User: The target is a deazaflavin-dependent oxidoreductase (nitroreductase family) from Pseudonocardia.

Target sequence: MAARKTGTPPRWLKPMNRVLMGVQRLGLGMKELPVLTVPGRRSGEPRYTPVSVLHLDGQRYLLVGYPGADWGRNARAAGRGTLSVGRTAEPVRLIELDAQAALPVLREWPVAFEQGAGMMRDAGVVEAVTPEAFEKIAGVCPVFRIEADPGPAGTDR

Starting minibinder sequence: DIESEVKAIAADLLEEIEELSNSEVIKFLRQLLSMLLQAARNGNPRLARVLKRIIDFIIKYMLARNPDDPEIREKLREIEDEADSADEALKSQD

Reply: All structures and binding changes discussed here are computed, and none is confirmed by measurement.

User: What does Leu47Tyr do to the starting binder?

Reply: Predicted affinity increases. In the binder's third helix, Leu47 rests against target Val23 and Leu28. Tyrosine keeps those contacts and extends to Gly29 and Met30, so its broad ring probably covers this largely nonpolar loop better. This mutant becomes the baseline.

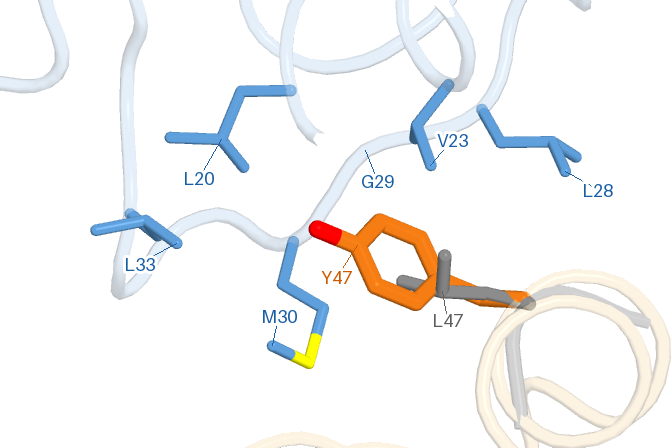
Leu47Tyr near target Val23, Leu28, Gly29 and Met30, with the old binder overlaid on the new pose, the old side chain gray, the new one orange and target residues blue. The close-ups each come from a single predicted structure, whose polar contacts are dashed; the description keeps to bonds found in a majority of the models.

User: What about Leu32Val in the second helix?

Reply: Computed binding goes down. Leucine nestles against Met16 and Val19 on the target's helix, whereas the shorter valine only grazes Met16. It seems to lack the reach to fill this hydrophobic spot, so Leu32 stays.

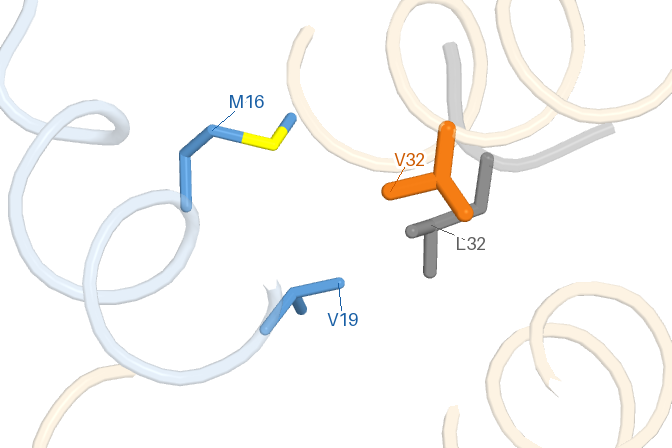
Leu32Val beside target Met16 and Val19.

User: And Ile2Arg, at the start of the first helix?

Reply: Predicted affinity is essentially unchanged. Ile2 touches target Leu26, while arginine finds no lasting partner. Binder Val50 picks up Leu26, and binder Glu5 loses its salt bridge to target Arg25. This end of the helix appears to matter little, and the baseline keeps Ile2.

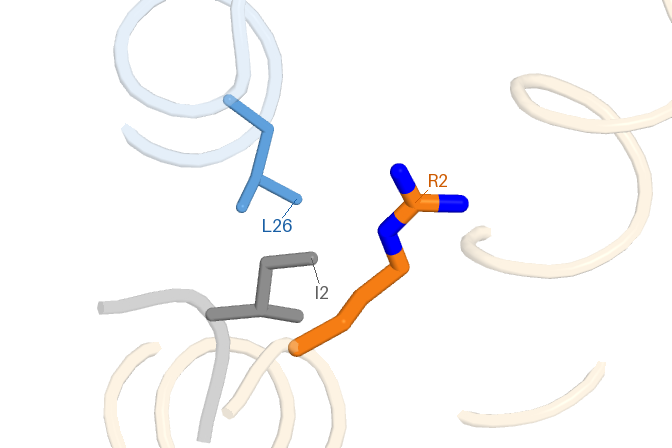
Ile2Arg near target Leu26.

User: How does Glu16Arg fare?

Reply: It decreases predicted affinity. Glu16, in the binder's first helix, forms salt bridges with target Lys14 and Arg18. Arginine still lies against target Pro15 and Arg18, but gives up both bridges and brings a positive charge close to Arg18. Losing the acid at this basic patch is the likely cost, and the mutation is dropped.

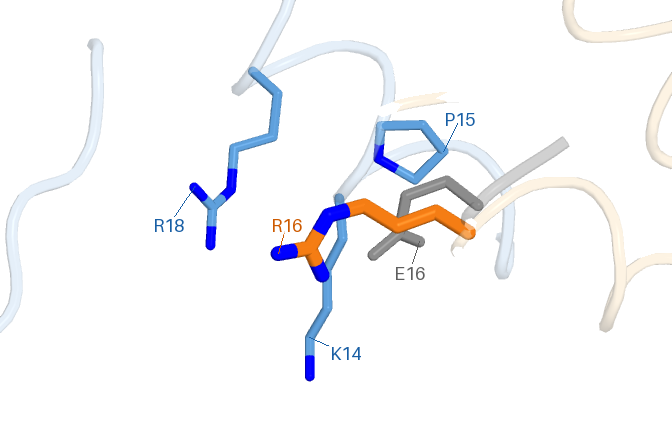
Glu16Arg with target Lys14, Pro15 and Arg18.

User: What happens with Leu20Asp, in the loop after the first helix?

Reply: Computed binding goes down. Binder Leu20 leans on target Arg11 and Trp12, and aspartate trades that packing for a salt bridge to Arg11. Meanwhile, binder Glu24 loses its own bridge to Arg11, and binder Glu19 its backbone hydrogen bond there. The new charge apparently displaces existing interactions while sacrificing nonpolar contact, so the leucine remains.

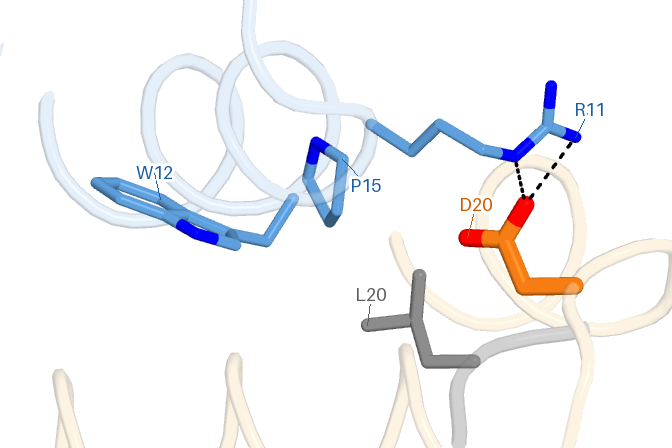
Leu20Asp next to target Arg11, Trp12 and Pro15.

User: What does Leu29Phe+Ser34Phe do in the second helix?

Reply: The pair increases predicted affinity. Binder position 29 makes no consistent contact with the target as either residue. Ser34 has none either, but Phe34 settles against target Gln115, and binder Lys27 now meets target Trp12. The added ring contact is a plausible contributor, though neither mutation can be credited alone. Both enter the baseline.

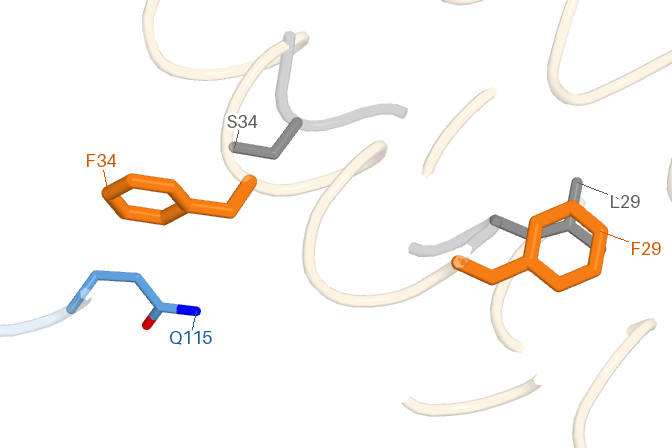
Leu29Phe+Ser34Phe, shown with target Gln115.

User: And Glu24Lys+Phe28Tyr, in the same helix?

Reply: Predicted affinity decreases sharply. In the baseline, binder Glu24 forms a salt bridge with target Arg11, and binder Phe28 sits among target Trp12, Pro15, Met16 and Val19. The mutant cannot be placed reliably on the target, so its contacts are unknown. Lysine might repel Arg11, and the tyrosine hydroxyl might fit poorly in a nonpolar site, but the effects cannot be separated. Neither mutation is kept.

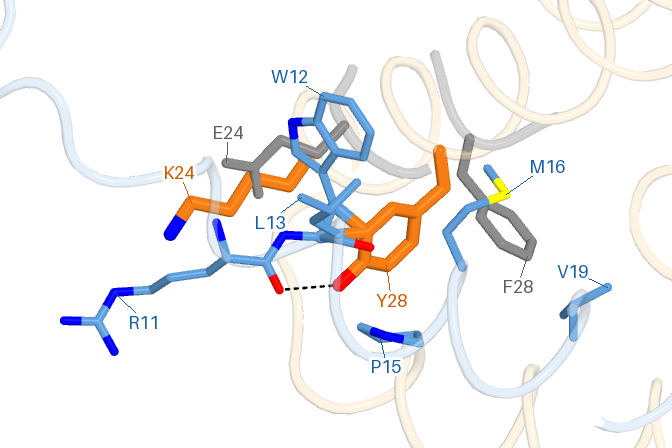
Glu24Lys+Phe28Tyr with target Arg11, Trp12, Pro15, Met16 and Val19.

User: How about Gln31Asn?

Reply: Computed binding goes up. Both amides, on the binder's second helix, touch target Trp12 and Met16 and form a hydrogen bond with target Gln115. Elsewhere, binder Asp12 gains a backbone hydrogen bond with target Arg18. The shorter side chain may make the same interactions with less flexibility to lose, but the contacts offer no clear explanation. Asn31 joins the baseline.

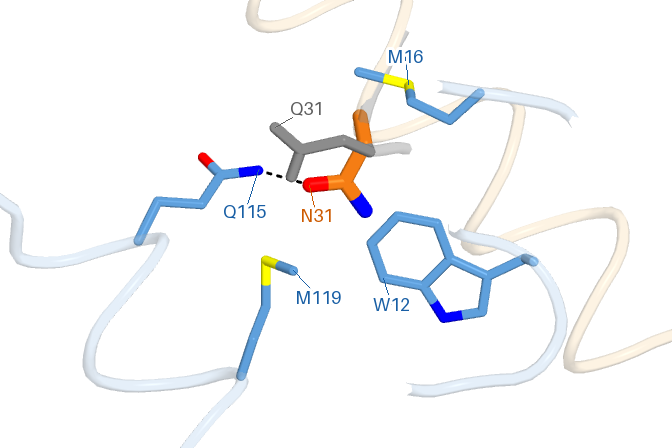
Gln31Asn among target Trp12, Met16, Gln115 and Met119.

User: What is the effect of Tyr47Arg?

Reply: There is a large decrease in predicted affinity. Arginine forms hydrogen bonds with the backbone of target Leu28 and Gly29 and still touches Met30, but it loses the ring's packing against Val23, Leu28 and Gly29. Those bonds seem a poor exchange for covering a hydrophobic surface. The baseline retains Tyr47.

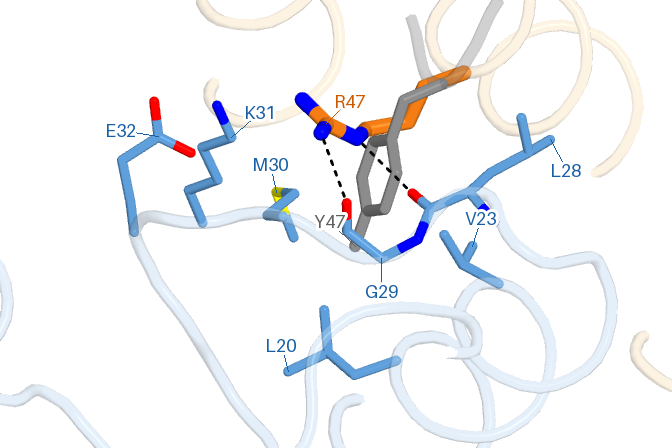
Tyr47Arg near target Val23, Leu28, Gly29 and Met30.

User: And Tyr47Ile?

Reply: Computed binding goes down steeply here too. Isoleucine contacts target Val23, Leu28 and Met30 but misses Gly29, and binder Asn31 loses touch with target Met16. Since tyrosine also outperforms leucine, hydrophobicity alone appears insufficient, and a large, flat ring probably matches this loop best. Tyr47 stays.

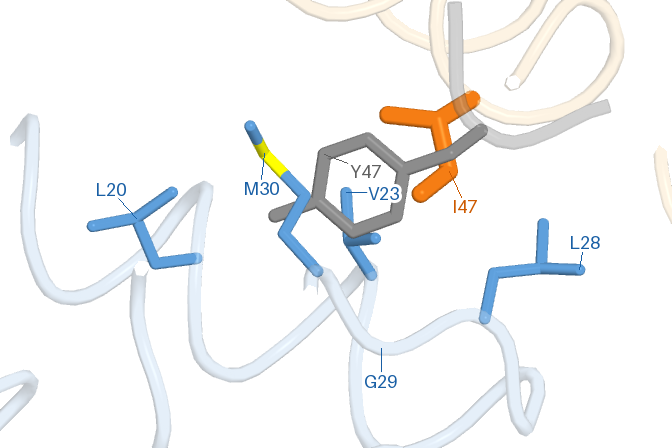
Tyr47Ile near target Val23, Leu28, Gly29 and Met30.

User: What does Leu13Phe do in the first helix?

Reply: Predicted affinity holds about level. Binder Leu13 already lies against target Pro15 and Val19, and phenylalanine adds Arg18. There seems to be room for a ring but no net benefit from it, so the baseline is unchanged.

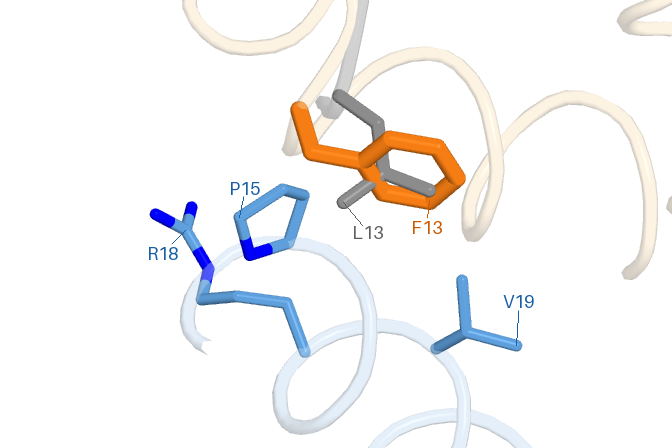
Leu13Phe beside target Pro15, Arg18 and Val19.

User: What about Phe34Tyr?

Reply: Computed binding hardly moves. Either ring rests on target Gln115, and the hydroxyl gains no hydrogen bond to the target, which suggests the two are interchangeable here. Phe34 is retained.

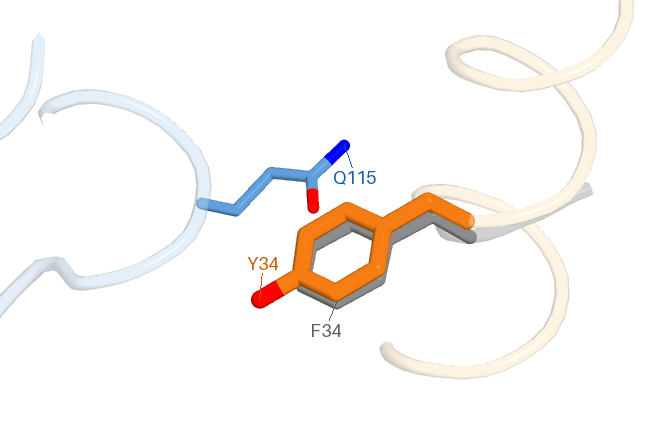
Phe34Tyr next to target Gln115.

User: How does Leu32Thr turn out?

Reply: Predicted affinity decreases substantially. Threonine only brushes target Met16 and Val19, where leucine sits snugly. Further along, binder Asn42 and Asn44 lose their hydrogen bonds to target Glu32 and the Gly29 backbone, respectively. Like valine, threonine is probably too short, and its hydroxyl may add a penalty in these nonpolar surroundings. The binder keeps Leu32.

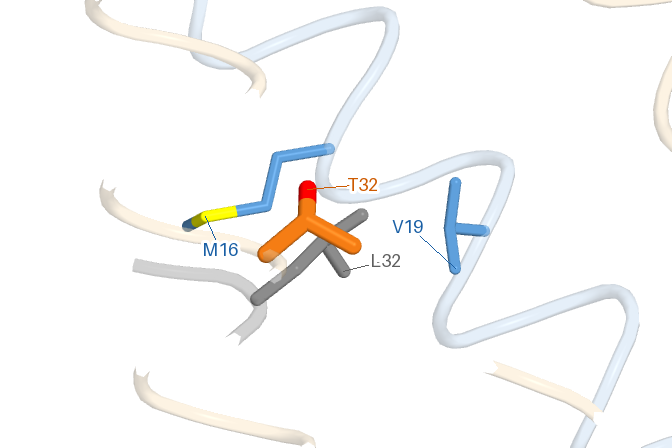
Leu32Thr beside target Met16 and Val19.

User: And Met35Tyr, in the second helix?

Reply: Computed binding goes up. Binder Met35 contacts target Met16, Met30 and Leu33, and tyrosine keeps these while also reaching target Leu20. The ring likely fills the space between the target's helix and loop more completely. Elsewhere, binder Asn31 gains contact with target Met119, while binder Glu16 loses its bridge to target Lys14 but keeps the one to Arg18. This mutant is the new baseline.

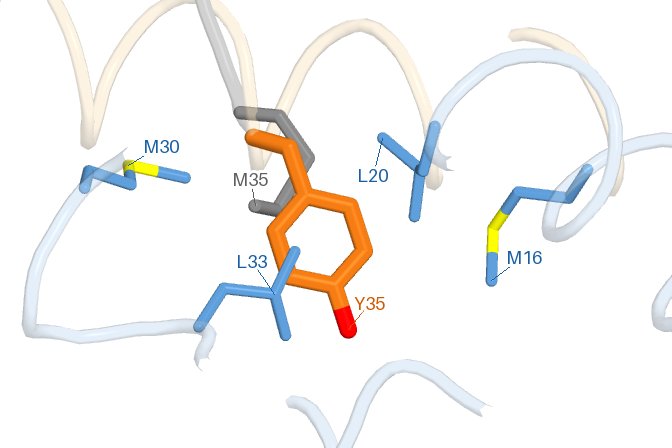
Met35Tyr among target Met16, Leu20, Met30 and Leu33.

User: What happens with Glu16Leu?

Reply: The result is a large decrease in predicted affinity. Leucine touches target Lys14, Pro15 and Arg18 but cannot form glutamate's salt bridge to Arg18. Binder Asp12 takes up a bridge to that arginine and loses its backbone hydrogen bond there, evidently without making up the loss. With arginine also unfavorable at binder position 16, the negative charge appears to be what matters. Glu16 remains.

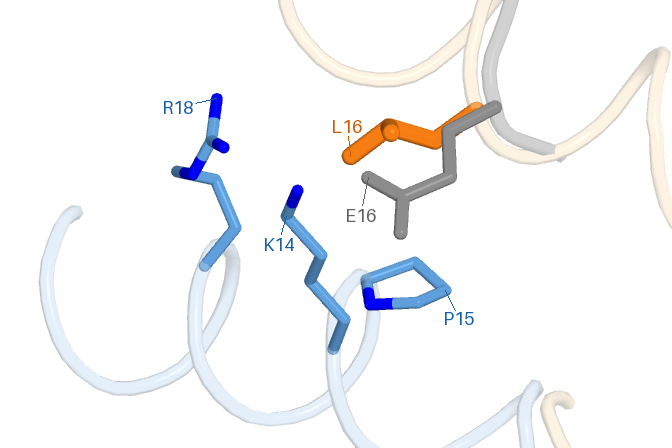
Glu16Leu with target Lys14, Pro15 and Arg18.

User: What about Ile2Arg+Ser21Thr?

Reply: Computed binding stays much the same. In this baseline, binder Ile2 has no persistent target contact, while Arg2 reaches target Leu26. Binder position 21, in the loop after the first helix, makes no regular contact as serine or threonine. Both positions look peripheral, consistent with Ile2Arg on its own, and neither mutation is carried forward.

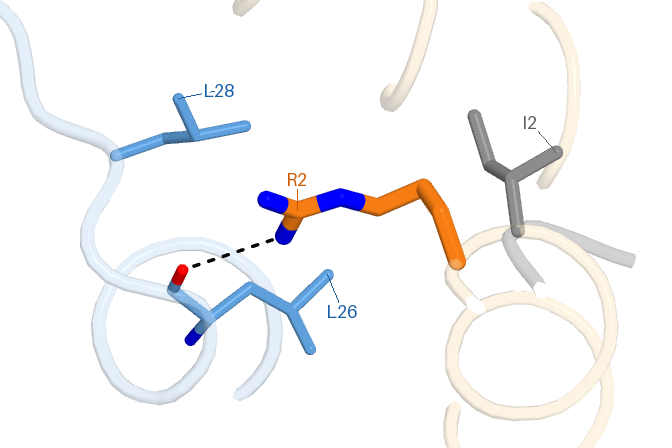
Ile2Arg near target Leu26 and Leu28.

User: Which design comes out best overall?

Reply: It is the starting binder with Leu29Phe+Gln31Asn+Ser34Phe+Met35Tyr+Leu47Tyr. Its predicted affinity is far higher than at the start, and its interface is modelled with confidence.

Final sequence: DIESEVKAIAADLLEEIEELSNSEVIKFFRNLLFYLLQAARNGNPRYARVLKRIIDFIIKYMLARNPDDPEIREKLREIEDEADSADEALKSQD

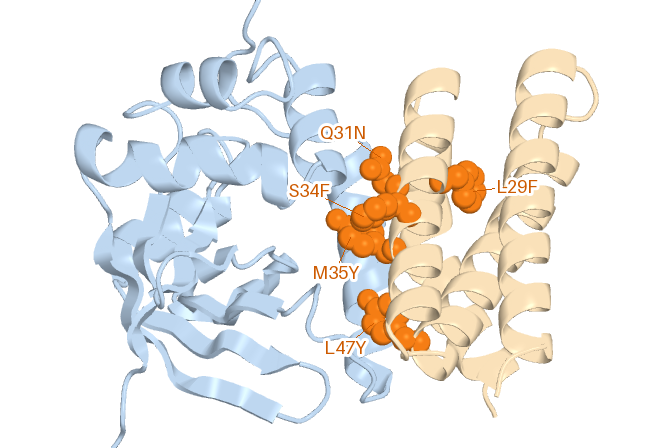
The whole final complex, with the target pale blue, the binder pale orange and side chains that differ from the start as orange spheres.

User: So what does this target want from a binder?

Reply: The predictions favor large side chains over the hydrophobic surface formed by target Met16, Val19, Leu20 and Val23 and the loop from Leu28 to Leu33. Tyrosine suits binder positions 35 and 47, and position 32 needs the reach of leucine. Binder Phe28 also lies on this surface, though its role is not isolated.

At the target's basic edge, they favor binder Glu16 paired with target Arg18, and binder Leu20 against target Arg11 and Trp12, with binder Glu24 bridging to Arg11. Near target Gln115, asparagine is preferred to glutamine at binder position 31, and phenylalanine or tyrosine serves equally at 34, although the benefit of that ring is seen only alongside Leu29Phe. Binder positions 2, 13 and 21 tolerate the mutations tried.

In the binder, the predictions argue against short side chains at 32, arginine or aliphatic residues at 47, removing the acid at 16, aspartate at 20, and the combination Glu24Lys+Phe28Tyr. At both 20 and 47, a new polar interaction fails to repay the nonpolar packing it replaces.